Researcher: The target is the regulatory protein RecX from Aliagarivorans.

Target sequence: MTTPKAAVSAAMQLLSRRNYSEQQLFQKLLTKDFSDEQAQLACDYAIENGWLNDRIYAEQLVRSQFSKAYGPKRASMYLQSKGIAANLASEIVAEPDWDWYAALEKAFHRKYTASDLKNWQQRSKVSAYLYRRGFASDLINILYQEVTSEDGE

Starting minibinder: SLKDEIRAVMKRVREALKEFGYPVDEPKTDAAFERQVEAAAKGGDAELRQLLALFQGLIALLEEENR

Predicted structure:
């Protein structure tokens, strides 16, 4: 099997500028008029040489989402939108390295304080916001317990 | 050109080094740059190892063209 030099060169040119998922790189090569076979062989060659790696890219993407105080549900959807397989996206966001509670605290404190949790209408509004950022109700409720229990106990 | 691609990878490496808190000095040669990145990559950072592999691949291609 002859390695397609032109497709590999195009892949390296693309990868020199930014990282990609395998799916993204494959599609980019198709837009450059390479055949499916040429594009796949180039992706396989890049994987073999360590230039292309969906796990590394997924970690990079989660790190960016985490630093912006997004939650694991939103981070997982973001990974999938970048061509990361759903099972890998789920695996990466579940890694213990990500302190999603810390990200939740950061998201909450950017916009709210404990006083915004005094009644159910305000809590409902805060919860909707945090849910849209990708946090689950169980973790949000833990935050509320921590934030309201510190005062005057 | 391969030289432009190498420069682009070097930019990506510098951004990654800064993000991970490593020193970002301007190396005088490609060899000095490679040693700097190799030292940082030994810290276990998979992203730096990926970028190093790409840099080395591009350097190998440039050397092949110059023969």
């Amino acid at each position: 099997m002859t390695t397609p030099k032109a497709a590999v060169s195009a892949a390296m040119q693309l990868l020199s500028r930014r990282n990609y998922s395998e799916q993204q790189l494959f599609q980019k090569l198709l837009t450059k008029d390479f055949s499916d076979e040429q594009a796949q062989l180039a992706c396989d060659y890049a994987i073999e040489n360590g230039w292309l790696n969906d796990r590394i890219y997924a970690e990079q993407l989660v790190r960016s989402q985490f630093s912006k105080a997004y939650g694991p549900k939103r981070a997982s959807m973001y990974l999938q939108s970048k061509g990361i397989a759903a099972n890998l996206a789920s695996e990466i966001v579940a890694e213990p390295d990500w302190d999603w509670y810390a990200a939740l605290e950061k998201a909450f404190h950017r916009k709210y304080t404990a006083s915004d949790l005094k009644n159910w209408q305000q809590r409902s509004k805060v919860s909707a916001y945090l849910y849209r950022r990708g946090f689950a109700s169980d973790l949000i409720n833990i935050l509320y317990q921590e934030v309201t229990s510190e005062d005057g106990e | 050109s391969l030289k432009d691609e190498i420069r682009a990878v070097m930019k990506r490496v510098r951004e990654a080094l800064k993000e991970f808190g490593y020193p970002v000095d301007e190396p005088k040669t490609d060899a000095a740059f490679e040693r700097q990145v190799e030292a940082a990559a030994k810290g276990g950072d998979a992203e730096l190892r990926q970028l190093l592999a790409l840099f080395q691949g591009l350097i190998a291609l440039l050397e092949e063209e110059n023969r």

Modeller: All structures and binding effects here are inferred by computation rather than measured.

Researcher: In the first round, is the binder's E5L variant going to bind the target worse?

Modeller: No, it is predicted to bind about equally, so the start remains the running best. On the binder's first helix, Glu5 rests against the target's Gln13 and Ser16. Leucine does the same, which suggests that this packing needs no charge.

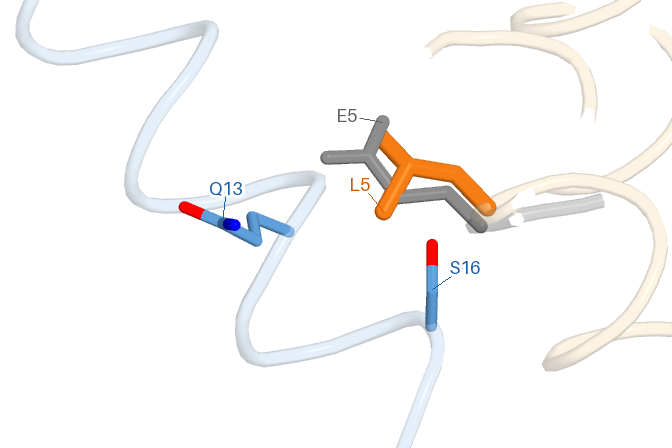
E5L beside target Gln13 and Ser16, with the old side chain gray, the new one orange and target residues blue. The close-ups each come from a single predicted structure, whose polar contacts are dashed; a bond that most other predictions lack is treated as absent in the text.

Researcher: Assess whether R12K with L54F damages binding.

Modeller: It does; predicted binding suffers badly, and both are dropped. Binder Arg12 hydrogen-bonds to the backbone of target Leu15, while Leu54, on the binder's third helix, sits against target Leu15 and Trp51. Lysine has less reach and phenylalanine more bulk, but the variant cannot be placed reliably, so the cause is uncertain.

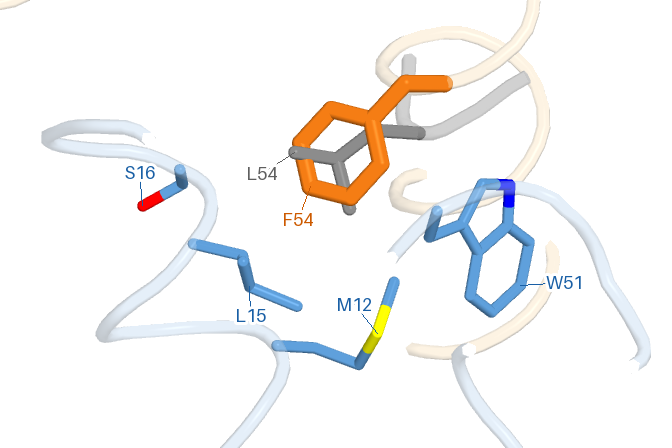
L54F among target Met12, Leu15, Ser16 and Trp51.

Researcher: Does E5R improve complementarity at the interface?

Modeller: No, modelled binding worsens, so Glu5 stays. The arginine keeps target Gln13 and hydrogen-bonds to target Ser9, but leaves Ser16, and binder Ala8 loses touch with target Arg17. A positive charge may be unwelcome so near that arginine.

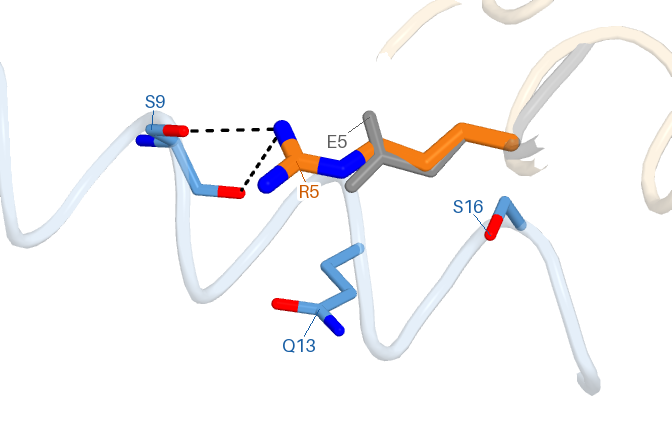
E5R with target Ser9, Gln13 and Ser16.

Researcher: Will a variant with E5A and L58Q bind worse?

Modeller: Yes, far worse in the prediction, and neither is kept. No dependable bound structure emerges. Leu58, on the binder's third helix, normally lies against target Met12, and a polar amide plausibly suits that greasy partner poorly, though shortening binder Glu5 could contribute.

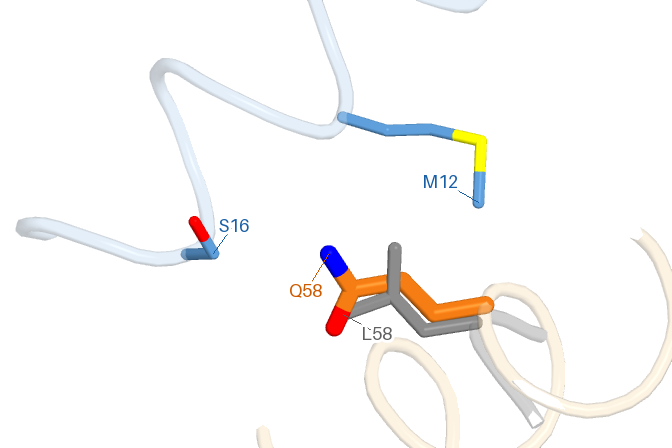
L58Q near target Met12 and Ser16.

Researcher: Assess whether E19S plus L54M harms binding.

Modeller: It does; computed binding suffers, and the running best stands. Serine gives up the salt bridge from binder Glu19 to target Arg63. Methionine still meets target Leu15 and Trp51 and adds Ser16, but binder Ala53 loses its backbone hydrogen bond to that tryptophan. Either substitution could be responsible.

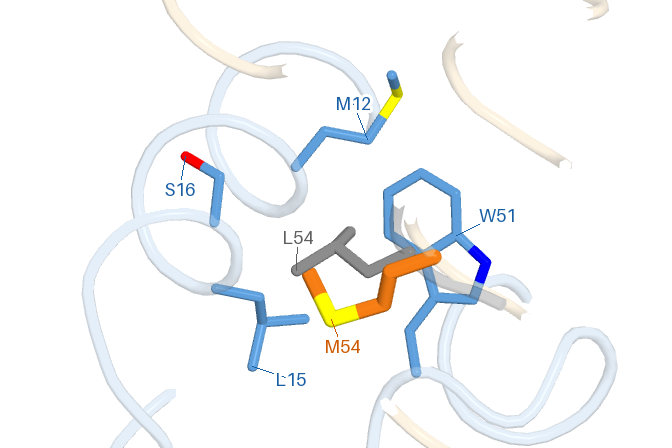
L54M with target Met12, Leu15, Ser16 and Trp51.

Researcher: Does G57M improve the fit to the target?

Modeller: No, predicted binding is essentially unchanged, so glycine stays. Gly57, on the binder's third helix, only grazes target Met12 and Trp51. Methionine settles against both, and binder Glu5 gains a hydrogen bond to target Gln13, yet the added contact brings no clear benefit.

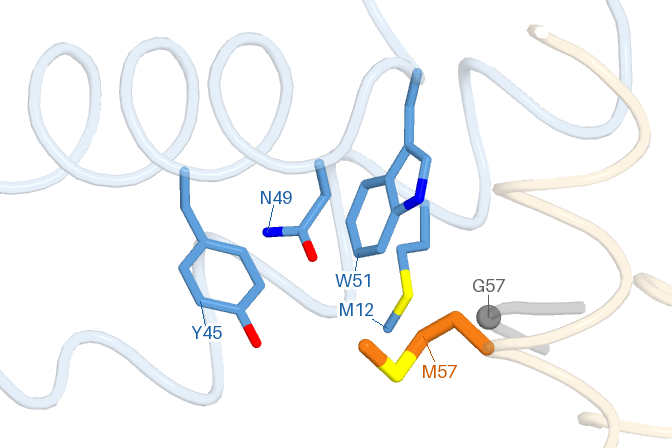
G57M among target Met12, Tyr45, Asn49 and Trp51.

Researcher: Is the variant carrying E5K and R12F going to bind worse?

Modeller: Yes, it is expected to bind far worse and is set aside. Its position on the target is unresolved, so any explanation is inference. Phenylalanine cannot replace the side-chain hydrogen bond from binder Arg12 to target Leu15, and lysine puts a positive charge where arginine already fares poorly.

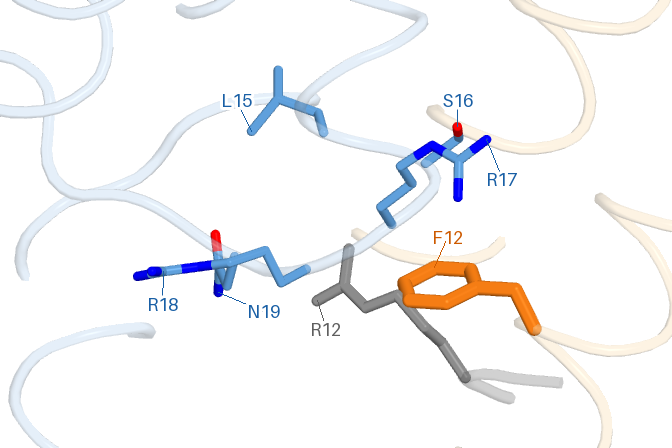
R12F beside the target stretch from Leu15 to Asn19.

Researcher: Assess whether A53Q damages binding.

Modeller: It doesn't; modelled binding is stable, and the running best keeps alanine. Binder residue 53 hydrogen-bonds to target Trp51 through its backbone, which glutamine supplies equally well. The longer side chain adds no contact.

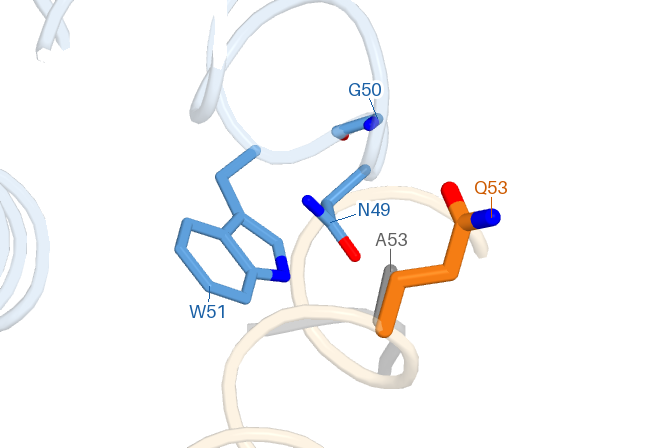
A53Q near target Asn49, Gly50 and Trp51.

Researcher: Do E5D and Q56R together improve complementarity?

Modeller: Yes, predicted binding improves, and both enter the running best. Binder Asp5 still touches target Gln13 and trades packing against Ser16 for a salt bridge with target Arg17. Binder residue 56 has no lasting target contact before or after. The new charge pair is a plausible reason, but this round does not separate the substitutions.

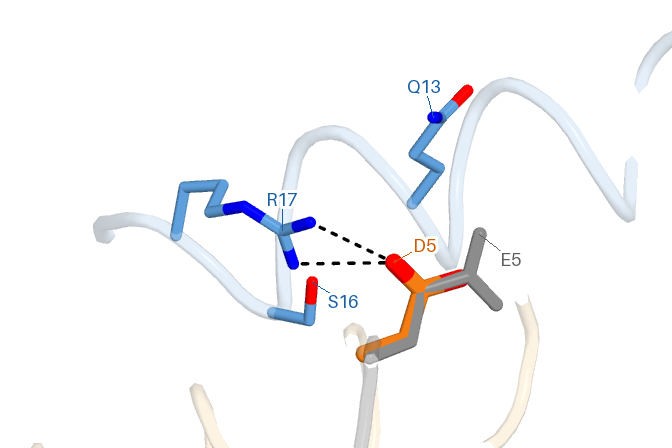
E5D with target Gln13, Ser16 and Arg17.

Researcher: On that background, will E19Q with Q50W bind worse?

Modeller: Yes, far worse by computation, so neither carries forward. Gln50, on the binder's third helix, hydrogen-bonds to target Asn19 and the Trp51 backbone while lying against Trp51 and Ile56. Tryptophan keeps most of this but merely touches Asn19, and its bulk may shift the binder, whose Ala8 and Leu54 lose target Ser16 and Met12 respectively. E19Q also removes a salt bridge to target Arg63, although binder Glu47 gains one.

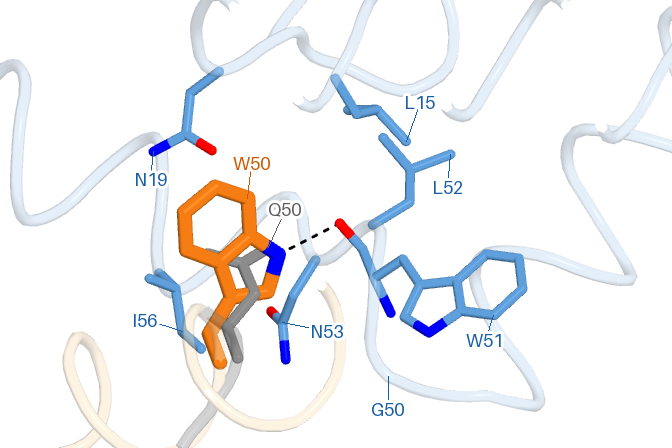
Q50W among target Asn19, Trp51, Ile56 and their neighbours.

Researcher: Assess whether D45N weakens binding.

Modeller: It doesn't; predicted binding improves, and Asn45 joins the running best. Neither side chain at this binder loop position holds on to the target, but nearby binder Glu47 gains a salt bridge to target Arg63. Any effect of removing the charge seems indirect, and the contacts do not establish the cause.

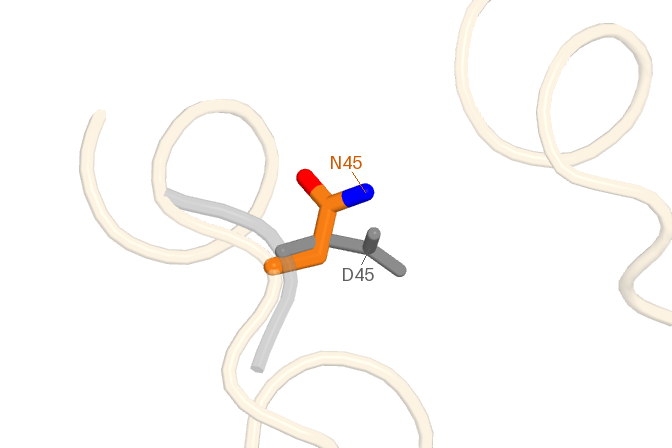
D45N, with no target residue close enough to be drawn.

Researcher: Does R12Q with E19R make a better interface?

Modeller: No, modelled binding is about the same, and the pair is not adopted. Binder Gln12 loses contact with target Arg17 and Asn19, but stays against Arg18, preserves the hydrogen bond to the Leu15 backbone and adds one to the Ser16 backbone. Binder Arg19 loses the bridge to target Arg63. This suggests that a neutral donor can serve at position 12, and that the bridge is dispensable here.

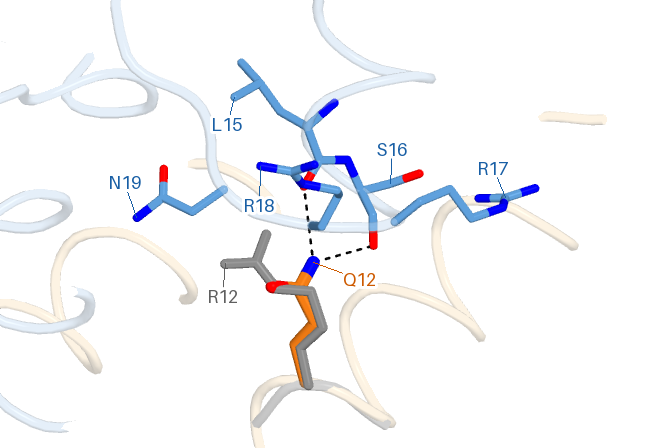
R12Q alongside target Leu15, Ser16, Arg17, Arg18 and Asn19.

Researcher: Is a variant with E19A and L54K going to bind worse?

Modeller: Yes, the predicted loss is large, and both are discarded. Leu54 in the running best nestles against target Met12, Leu15 and Trp51. Lysine leaves Met12 and hydrogen-bonds to target Asn19 and the Leu15 backbone, which probably cannot repay placing a charge in a hydrophobic patch. Alanine loses the bridge to target Arg63, but the previous round tolerates that, making lysine the likelier cause.

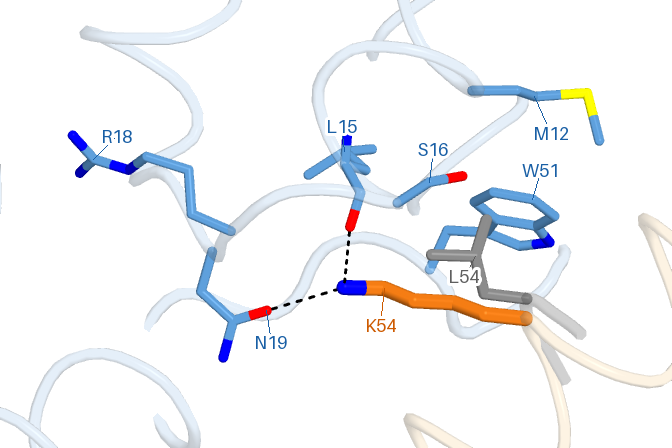
L54K among target Met12, Leu15, Asn19 and Trp51.

Researcher: Assess whether R12E plus L58A damages binding.

Modeller: It does; computed binding falls sharply, and the running best is unchanged. Binder Glu12 cannot donate the hydrogen bond to target Leu15 and pairs instead with target Arg17, which loses binder Asp5 and Ala8. Binder Ala58 scarcely reaches target Met12. The binder appears to shift, its Val9 now meeting target Met12 and Gln13, and both substitutions may play a part.

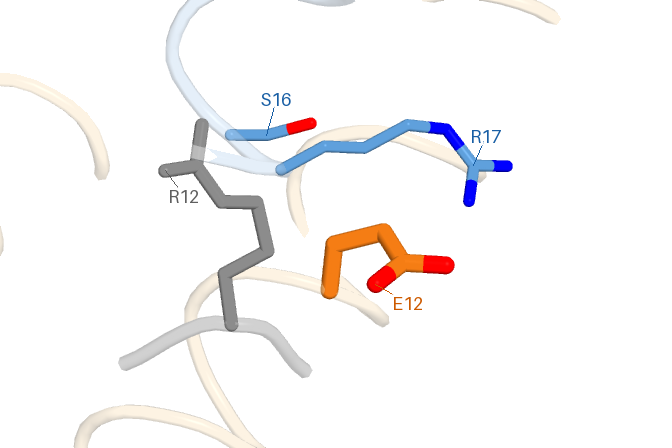
R12E near target Ser16 and Arg17, with the old binder laid onto the new pose.

Researcher: Does E47L improve complementarity?

Modeller: No, expected binding stays level, so Glu47 remains on the binder's third helix. Leucine gives up a hydrogen bond to target Gln60 and the salt bridge to Arg63, and leans on target Ile56 instead. Hydrophobic contact may offset the loss, or those polar links may be worth little.

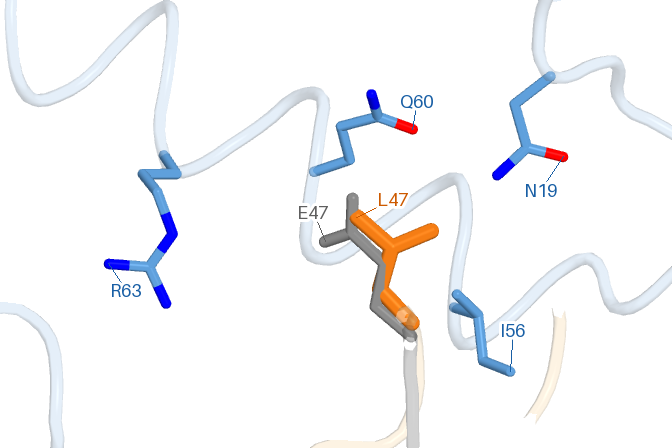
E47L with target Asn19, Ile56, Gln60 and Arg63.

Researcher: Will F20H with Q50I bind worse?

Modeller: Yes, it is predicted to, and neither is retained. Binder His20 lacks the phenylalanine's contact with target Arg63. Binder Ile50 still fits against target Trp51 and Ile56, but its side chain cannot hydrogen-bond. Binder Arg12, Glu19 and Glu47 lose interactions too, so the cost may be spread across this end of the interface.

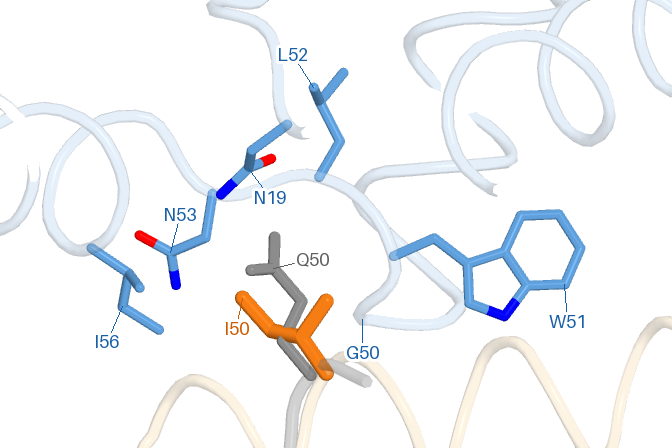
Q50I beside target Asn19, Trp51, Ile56 and nearby residues.

Researcher: Assess whether E19Q with L58D harms binding.

Modeller: It does; modelled binding suffers severely, and the pair is rejected. There is no trustworthy complex to inspect. Replacing binder Leu58 with a short, charged side chain beside target Met12 is probably costlier than losing the salt bridge from binder Glu19, though neither change is tested alone.

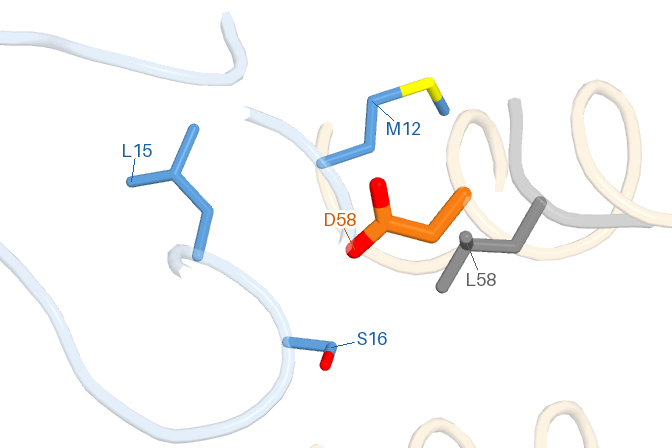
L58D near target Met12, Leu15 and Ser16, with the variant laid onto the earlier design's pose.

Researcher: Do D30N and A46P improve the match to the target?

Modeller: Yes, predicted binding improves, making this the running best. Position 30, on the binder's second helix, makes no persistent target contact either way. Binder Pro46 meets target Ile56 as alanine does, while binder Leu54 loses target Met12, so the contacts do not explain the gain. Proline may steady the start of the third helix, but D30N could matter as much.

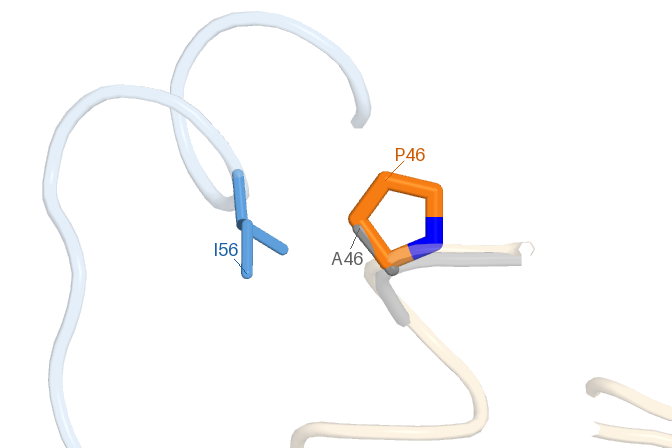
A46P against target Ile56.

Researcher: Is the P46V variant going to bind worse?

Modeller: No, about equally in the prediction, and proline stays. Valine also rests against target Ile56, which suggests that this contact does not depend on proline's rigid ring.

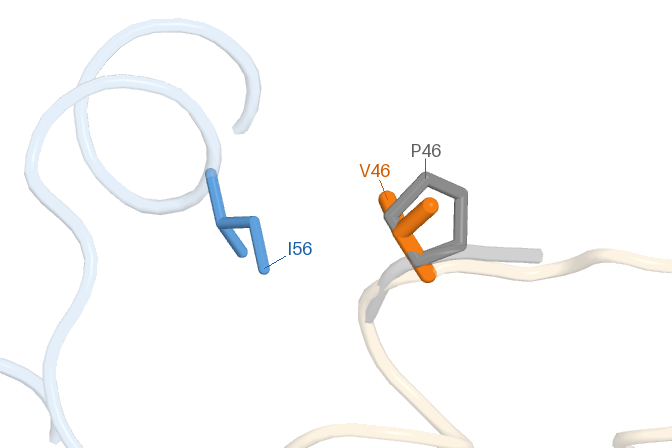
P46V beside target Ile56.

Researcher: Which design is best overall?

Modeller: The one carrying E5D, D30N, D45N, A46P and Q56R. It is predicted to bind far better than the start, with a confidently modelled interface.

Final sequence: SLKDDIRAVMKRVREALKEFGYPVDEPKTNAAFERQVEAAAKGGNPELRQLLALFRGLIALLEEENR

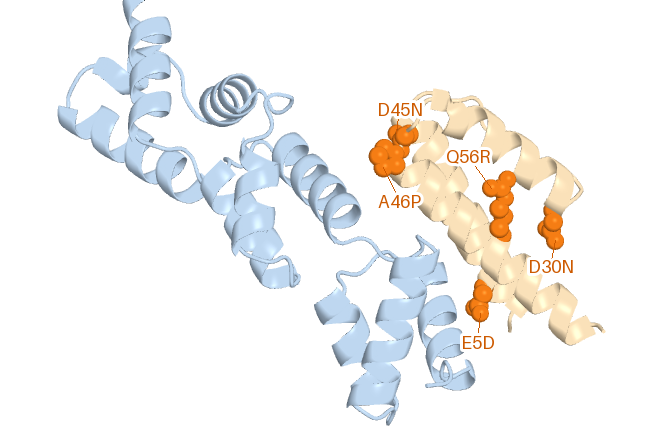
The final complex, with the target pale blue, the binder pale orange and side chains that differ from the start as orange spheres.

Researcher: What does this target want from a binder?

Modeller: The predictions favor hydrophobic cover for target Met12, Leu15 and Trp51, supplied by binder Leu54, Leu58 and Leu61. Beside that patch they favor hydrogen bonds: binder Gln50 reaching target Asn19 and the Trp51 backbone, and a donor such as arginine or glutamine at binder position 12 reaching the backbone of target Leu15.

At the edges, the favored design has Asp5 facing target Arg17, and proline or valine at position 46 against target Ile56. Binder Asn45 helps without steady contact, while the binder's salt bridges to target Arg63 appear individually replaceable.

The predictions argue against positive charge at binder position 5, charge at 54, small or polar residues at 58, acidic or aromatic residues at 12, and hydrophobic replacements at 50. Most of these warnings come from paired substitutions, so the blame on any single position remains an inference.